Nanobody variants against a Paenibacillus YolD-like protein

The target is a YolD-like family protein from Paenibacillus, or possibly one domain of it: MFNRTCEPSAMINSTMNEAAWTQTSHVLEESLRRHLKVTLHLAGAEPEQEIRGFVTVINTYLEEIKFRAEDEWLWIKFSSIASAHT

The starting nanobody, numbered sequentially like the target: QWQLVESGGGLVQAGGSLRLSCTASGFTVRNKLMGWYRQTAGNEREWVAAIYLSGRTQYADSVKGRFTISRDNAKNTVYLQMNSLKPEDTAVYYCAATDSIGPGGGEPEHYWGQGTPVTVSS

In silico complex, binder last:
């Protein structure tokens, strides 16, 4: 499933709390750097969707991550991530 | 449509300080891995410092304790405060934005500024 957009204005218009983004991006970066399994809470679904896996790429141009969950690779937009934790 | 403009370079005595600025347009520095690199004549570009999306910083061993990378998201600007400068810090300093982090993204692309020269005299 592809969840890509080429509209950088989406991040500008869907402003995440600065502190929340700082904490979320820290978890994403630690997953990548330390190979830690993490849980992502995805926004916009009801019930809210959780997935567990590993961040393998942070693409700062497209503003998305590549995420290895169980048996599949996912591309997840920054704006789709409500929060993250280990 | 991406631009990075460095400023603040110049001539300074050993032991002195300089503050470099890098202002971005076309993207938000908060959402990028931003960094400073330097290059001396006849050598490859050398990484100096980085600031991650989370604000975490990282430094080359040669500059730890002397240089500080920071950013001001409101001004879309990244800084390099350079203290206790040495003649071996003489180089052209480049600001860079890196568009991907991690092995699964292939070779990362860097977007470079034009550079700002720094000369440290003894």
């Amino acid at each position: 499933m592809f969840n890509r957009t080429c509209e950088p204005s989406a991040m500008i218009n869907s402003t995440m709390n600065e502190a929340a983004w700082t904490q979320t991006s820290h978890v994403l970066e630690e997953s990548l750097r330390r190979h830690l399994k993490v849980t992502l809470h995805l926004a916009g679904a009801e019930p809210e969707q959780e997935i567990r896996g590993f961040v393998t790429v942070i693409n700062t141009y497209l503003e998305e991550i590549k995420f290895r969950a169980e048996d599949e690779w996912l591309w997840i937009k920054f704006s789709s991530i409500a929060s993250a934790h280990t | 449509q991406w631009q990075l403009v460095e400023s603040g370079g110049g001539l300074v005595q050993a032991g002195g300080s300089l503050r470099l600025s890098c202002t971005a347009s076309g993207f938000t520095v908060r959402n990028k891995l931003m960094g400073w690199y330097r290059q001396t004549a006849g050598n490859e570009r050398e990484w100096v410092a980085a600031i991650y999306l989370s604000g975490r910083t990282q430094y080359a061993d040669s500059v730890k304790g002397r240089f500080t990378i920071s950013r001001d998201n409101a001004k879309n600007t990244v800084y390099l405060q350079m203290n206790s400068l040495k003649p071996e810090d003489t180089a052209v300093y480049y600001c860079a934005a890196t568009d991907s982090i991690g092995p699964g993204g292939g070779e990362p692309e860097h977007y470079w500024g034009q550079g700002t020269p720094v000369t440290v005299s003894s």

All structures and binding effects described here are computed, not measured.

Consider R30S in CDR1 together with S100G in CDR3. Relative to the starting nanobody, predicted affinity is lowered. Neither molecule can be placed reliably on the target, so contacts cannot explain the loss or assign it to either replacement. The start remains the working design.

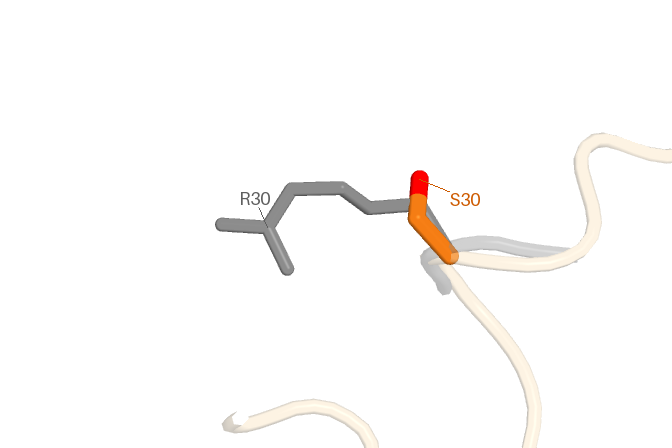
R30S, with the old binder laid onto the new pose and no target residue near enough to draw; close-ups show old side chains in gray, new ones in orange and target residues in blue. Dashes in these pictures mark polar contacts in a single prediction; some don't hold up in repeat predictions, and the text doesn't count them.

Against the target, S100Y makes for an essentially unchanged binder in the prediction. A large aromatic ring replaces a small hydroxyl group in CDR3, but the binding arrangement stays uncertain, and serine is retained.

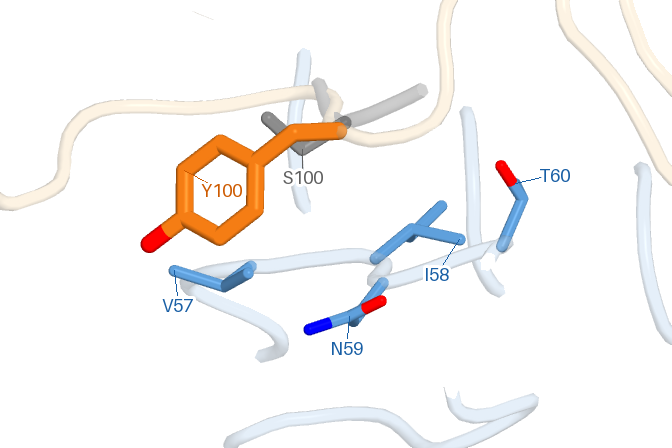
S100Y with target V57, I58, N59 and T60.

The expected effect of I101M on affinity is detrimental. This CDR3 replacement trades a branched hydrophobic side chain for a more flexible one. There is no dependable complex to interpret, and isoleucine stays.

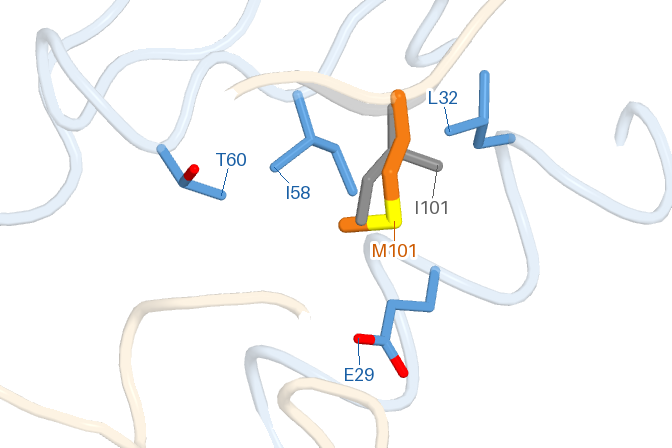
I101M with target E29, L32, I58 and T60.

With N31K included, the binder is predicted to outbind the working design. The complex now takes a well-defined form, in which this CDR1 lysine lies against target W21 and makes a salt bridge with target E63. Lysine plausibly suits the site by offering both a hydrocarbon stem for the ring and a positive tip. This mutant becomes the working design.

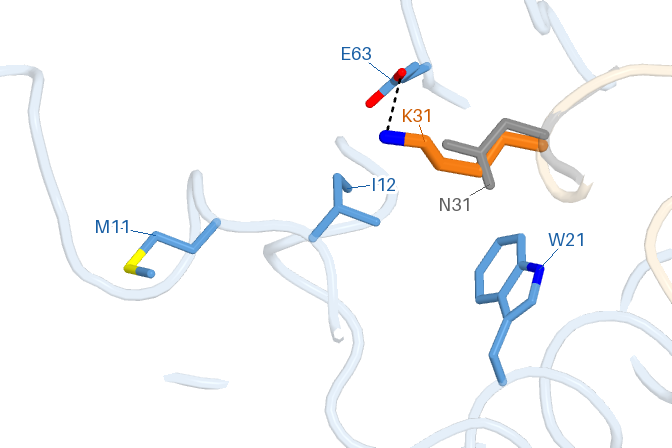
N31K with target M11, I12, W21 and E63.

Consider D99L in CDR3, which raises modelled affinity. Leucine keeps the backbone hydrogen bonds that aspartate makes with target T60 and Y61, and adds packing against Y61. Binder W2 also gains contact with Y61, while binder L53 loses contact with T60. The aromatic ring in this target loop probably prefers a nonpolar neighbour to a carboxylate. D99L is carried forward.

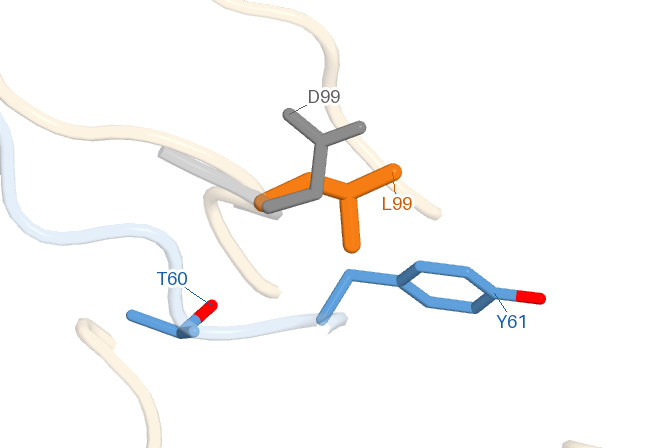
D99L with target T60 and Y61.

I101T makes for a far worse predicted binder. In the working design, isoleucine rests against target L32 and I58 and pairs its backbone with that of I58. The mutant has no reliable placement. Threonine is also branched, but smaller and polar, which suggests that this patch needs hydrophobic bulk. Isoleucine is kept.

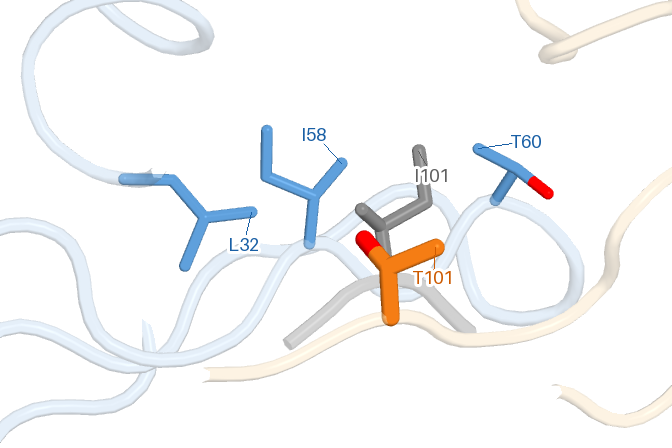
I101T with target L32, I58 and T60.

The computed effect of L53W with T98N is strongly detrimental. Beforehand, L53 in CDR2 sits against target W21 and F78, with a backbone hydrogen bond to E29, and T98 in CDR3 has one to target T60. Afterwards the complex is uncertain. Tryptophan may crowd the aromatic patch, but either replacement could be responsible, and both are dropped.

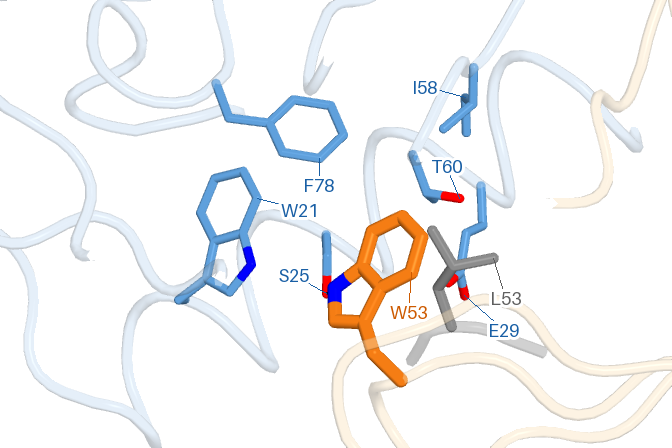
L53W with target W21, S25, E29, I58, T60 and F78.

With S100T, the binder is expected to track the working design closely. Serine only grazes target residues V57 through T60, whereas threonine packs against N59. The extra contact brings no evident benefit, so serine stays.

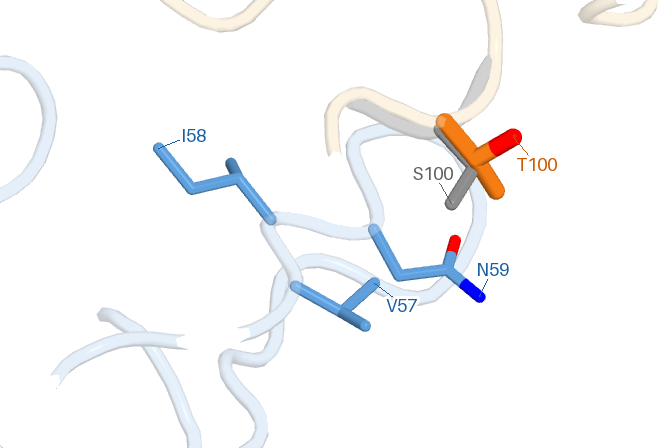
S100T with target V57, I58 and N59.

Consider G102P in CDR3: predicted affinity is sharply lowered. Glycine makes only glancing contact with target L32 and T56, yet the proline mutant loses its defined placement. Proline restricts the backbone and may disturb the pairing of neighbouring binder I101 with target I58. It is not adopted.

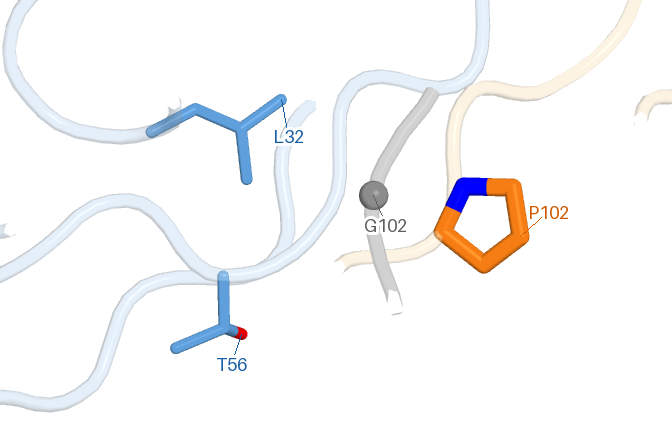
G102P with target L32 and T56.

G102D makes for a better binder in the model. Where glycine just brushes the surface, aspartate packs against target V57, and binder P103 gains contact with target L32. No salt bridge appears, so the benefit may come from how the loop sits more than from charge. G102D joins the working design.

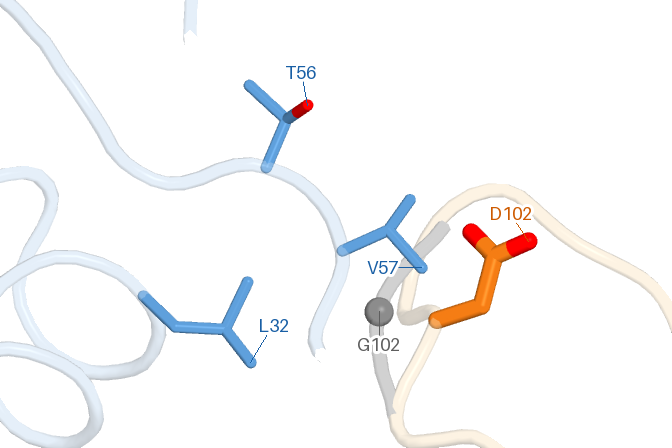
G102D with target L32, T56 and V57.

The predicted effect of S54T with T98D on affinity is severely detrimental. S54 in CDR2 fits against a target helix at S25 and H26, with backbone hydrogen bonds to S25 and E29 and a further hydrogen bond to E29. Binder T98 bonds to target T60. The mutant cannot be positioned with confidence. An extra methyl at a snug site or a new charge at 98 could each be the cause, and neither is kept.

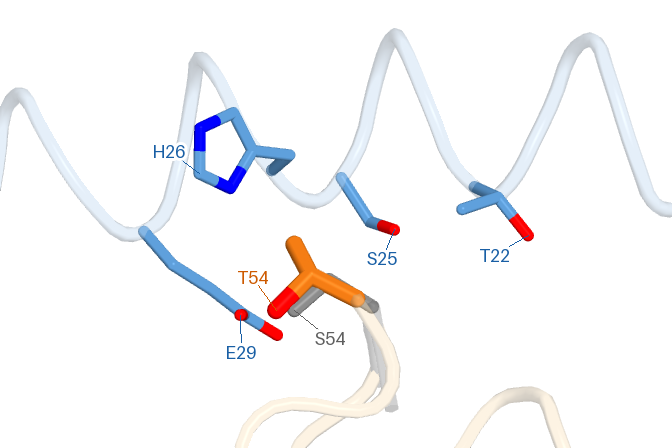
S54T, with the mutant laid onto the earlier design's pose, beside target T22, S25, H26 and E29.

With T98L alone, the binder is expected to underperform the working design by a wide margin. The backbone hydrogen bond to target T60 survives, so the contacts do not explain the loss. Threonine may help shape the base of CDR3, and it is retained.

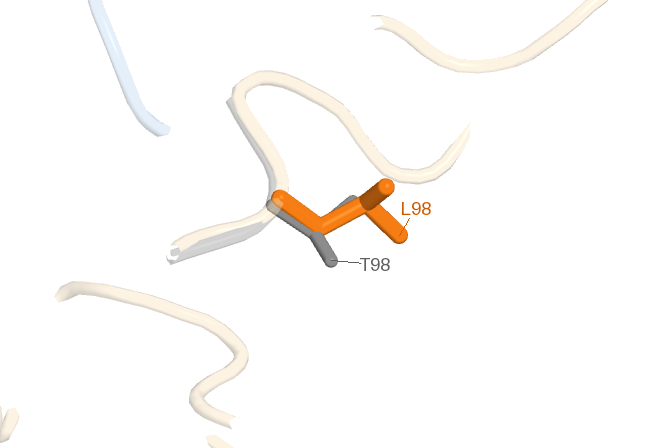
T98L, with no target residue near enough to draw.

Consider Y52R in CDR2, which greatly lowers computed affinity. Tyrosine lies against target E29. Although arginine could in principle pair with that glutamate, the mutant yields no trustworthy complex. The ring's shape seems to matter more than an opposite charge, and tyrosine stays.

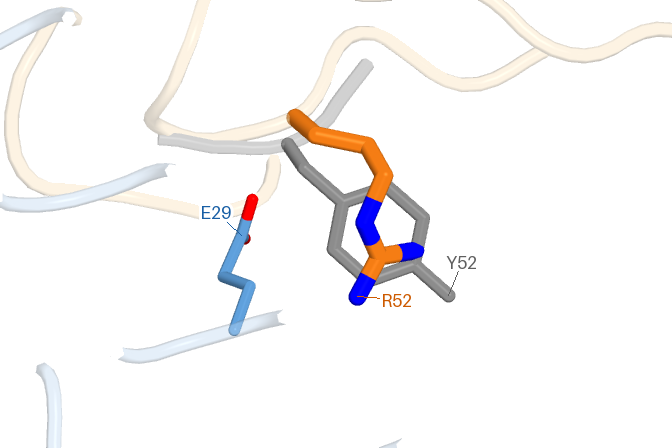
Y52R with target E29.

Together, R30S and Q58E make for a better predicted binder. Serine keeps the backbone hydrogen bond to target W21 but gives up arginine's packing there. Binder K31 gains contact with target F78 and loses its salt bridge to E63. Binder position 58, in CDR2, has no consistent target contact before or after. These shifts do not clearly explain the gain, and neither replacement can be credited alone. Both enter the working design.

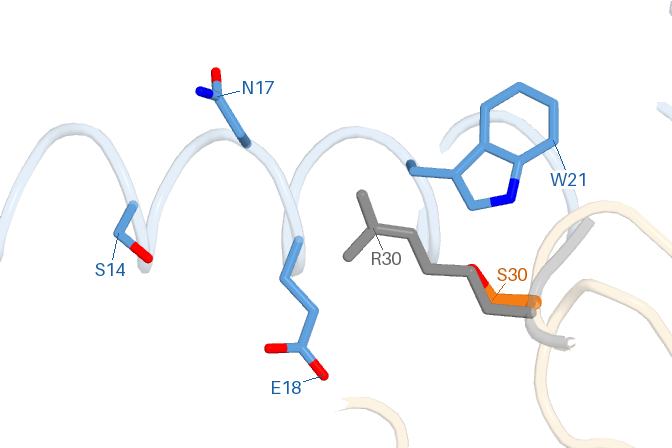
R30S with target S14, N17, E18 and W21.

The modelled effect of S30R with K32V, both in CDR1, is strongly detrimental. Arginine regains packing against target W21, binder K31 trades target F78 for its E63 salt bridge, and binder S100 meets target N59. Valine still touches target T60 but loses lysine's hydrogen bond to the T60 backbone and its salt bridge to E63. Since earlier working designs accommodate R30, losing these polar links is the likelier cause, though it is not isolated. The pair is discarded.

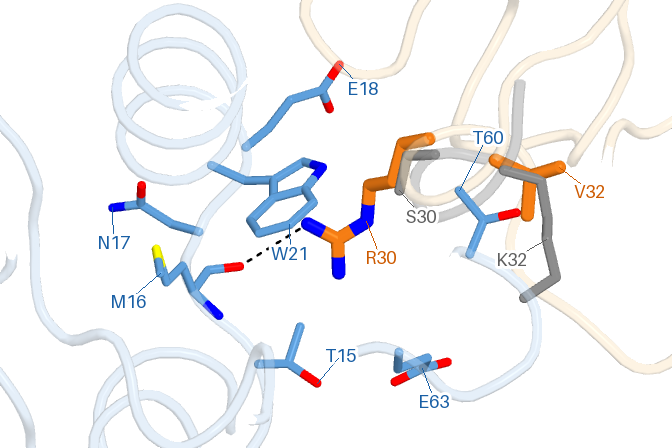
S30R and K32V with target residues including E18, W21, T60 and E63.

With L99V and P103Y in CDR3, the binder is predicted to fall far short of the working design. Valine keeps the backbone bonds to target T60 but loses both the bond and the packing with Y61. Tyrosine retains proline's contact with target L32 and adds R33, while binder D102 loses target V57. Valine may be too short, or tyrosine may displace the loop. Neither is carried forward.

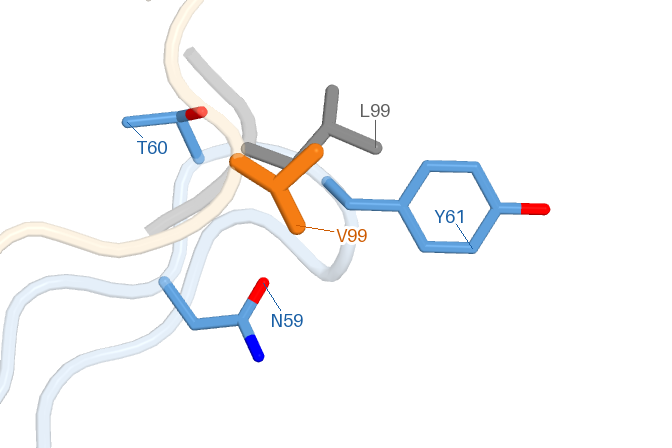
L99V with target N59, T60 and Y61.

The best design overall carries R30S, N31K, Q58E, D99L and G102D, and is predicted to bind far better than the start, through a confidently modelled interface: QWQLVESGGGLVQAGGSLRLSCTASGFTVSKKLMGWYRQTAGNEREWVAAIYLSGRTEYADSVKGRFTISRDNAKNTVYLQMNSLKPEDTAVYYCAATLSIDPGGGEPEHYWGQGTPVTVSS

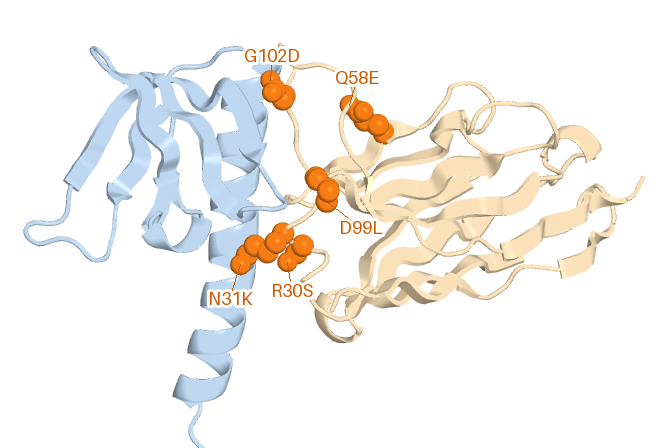
The whole final complex, with the target in pale blue, the binder in pale orange and side chains that differ from the start as orange spheres.

The predictions favor a binder whose CDR3 pairs its backbone with target I58, T60 and Y61 and covers the nearby nonpolar surface. That means leucine at 99 against target Y61, supported by framework W2, and isoleucine at 101 against target L32 and I58. Threonine is preferred at 98, and D102 and P103 extend the contact over target V57 and L32. Position 100 accepts serine or threonine about equally.

In CDR1, they favor lysine at 31, lying against target W21, E63 and F78, and lysine at 32, bonding to target T60 and E63. Serine at 30 is favored in combination with glutamate at 58. In CDR2, the preferred set is an aromatic Y52 against target E29, an aliphatic L53 against target W21 and F78, and a small, hydrogen-bonding S54 at target S25 and E29.

The predictions argue against threonine or methionine at 101, proline at 102, leucine at 98 and arginine at 52. L53W, S54T, T98N, T98D, K32V, L99V and P103Y also call for caution, although their large predicted losses are seen only in paired replacements.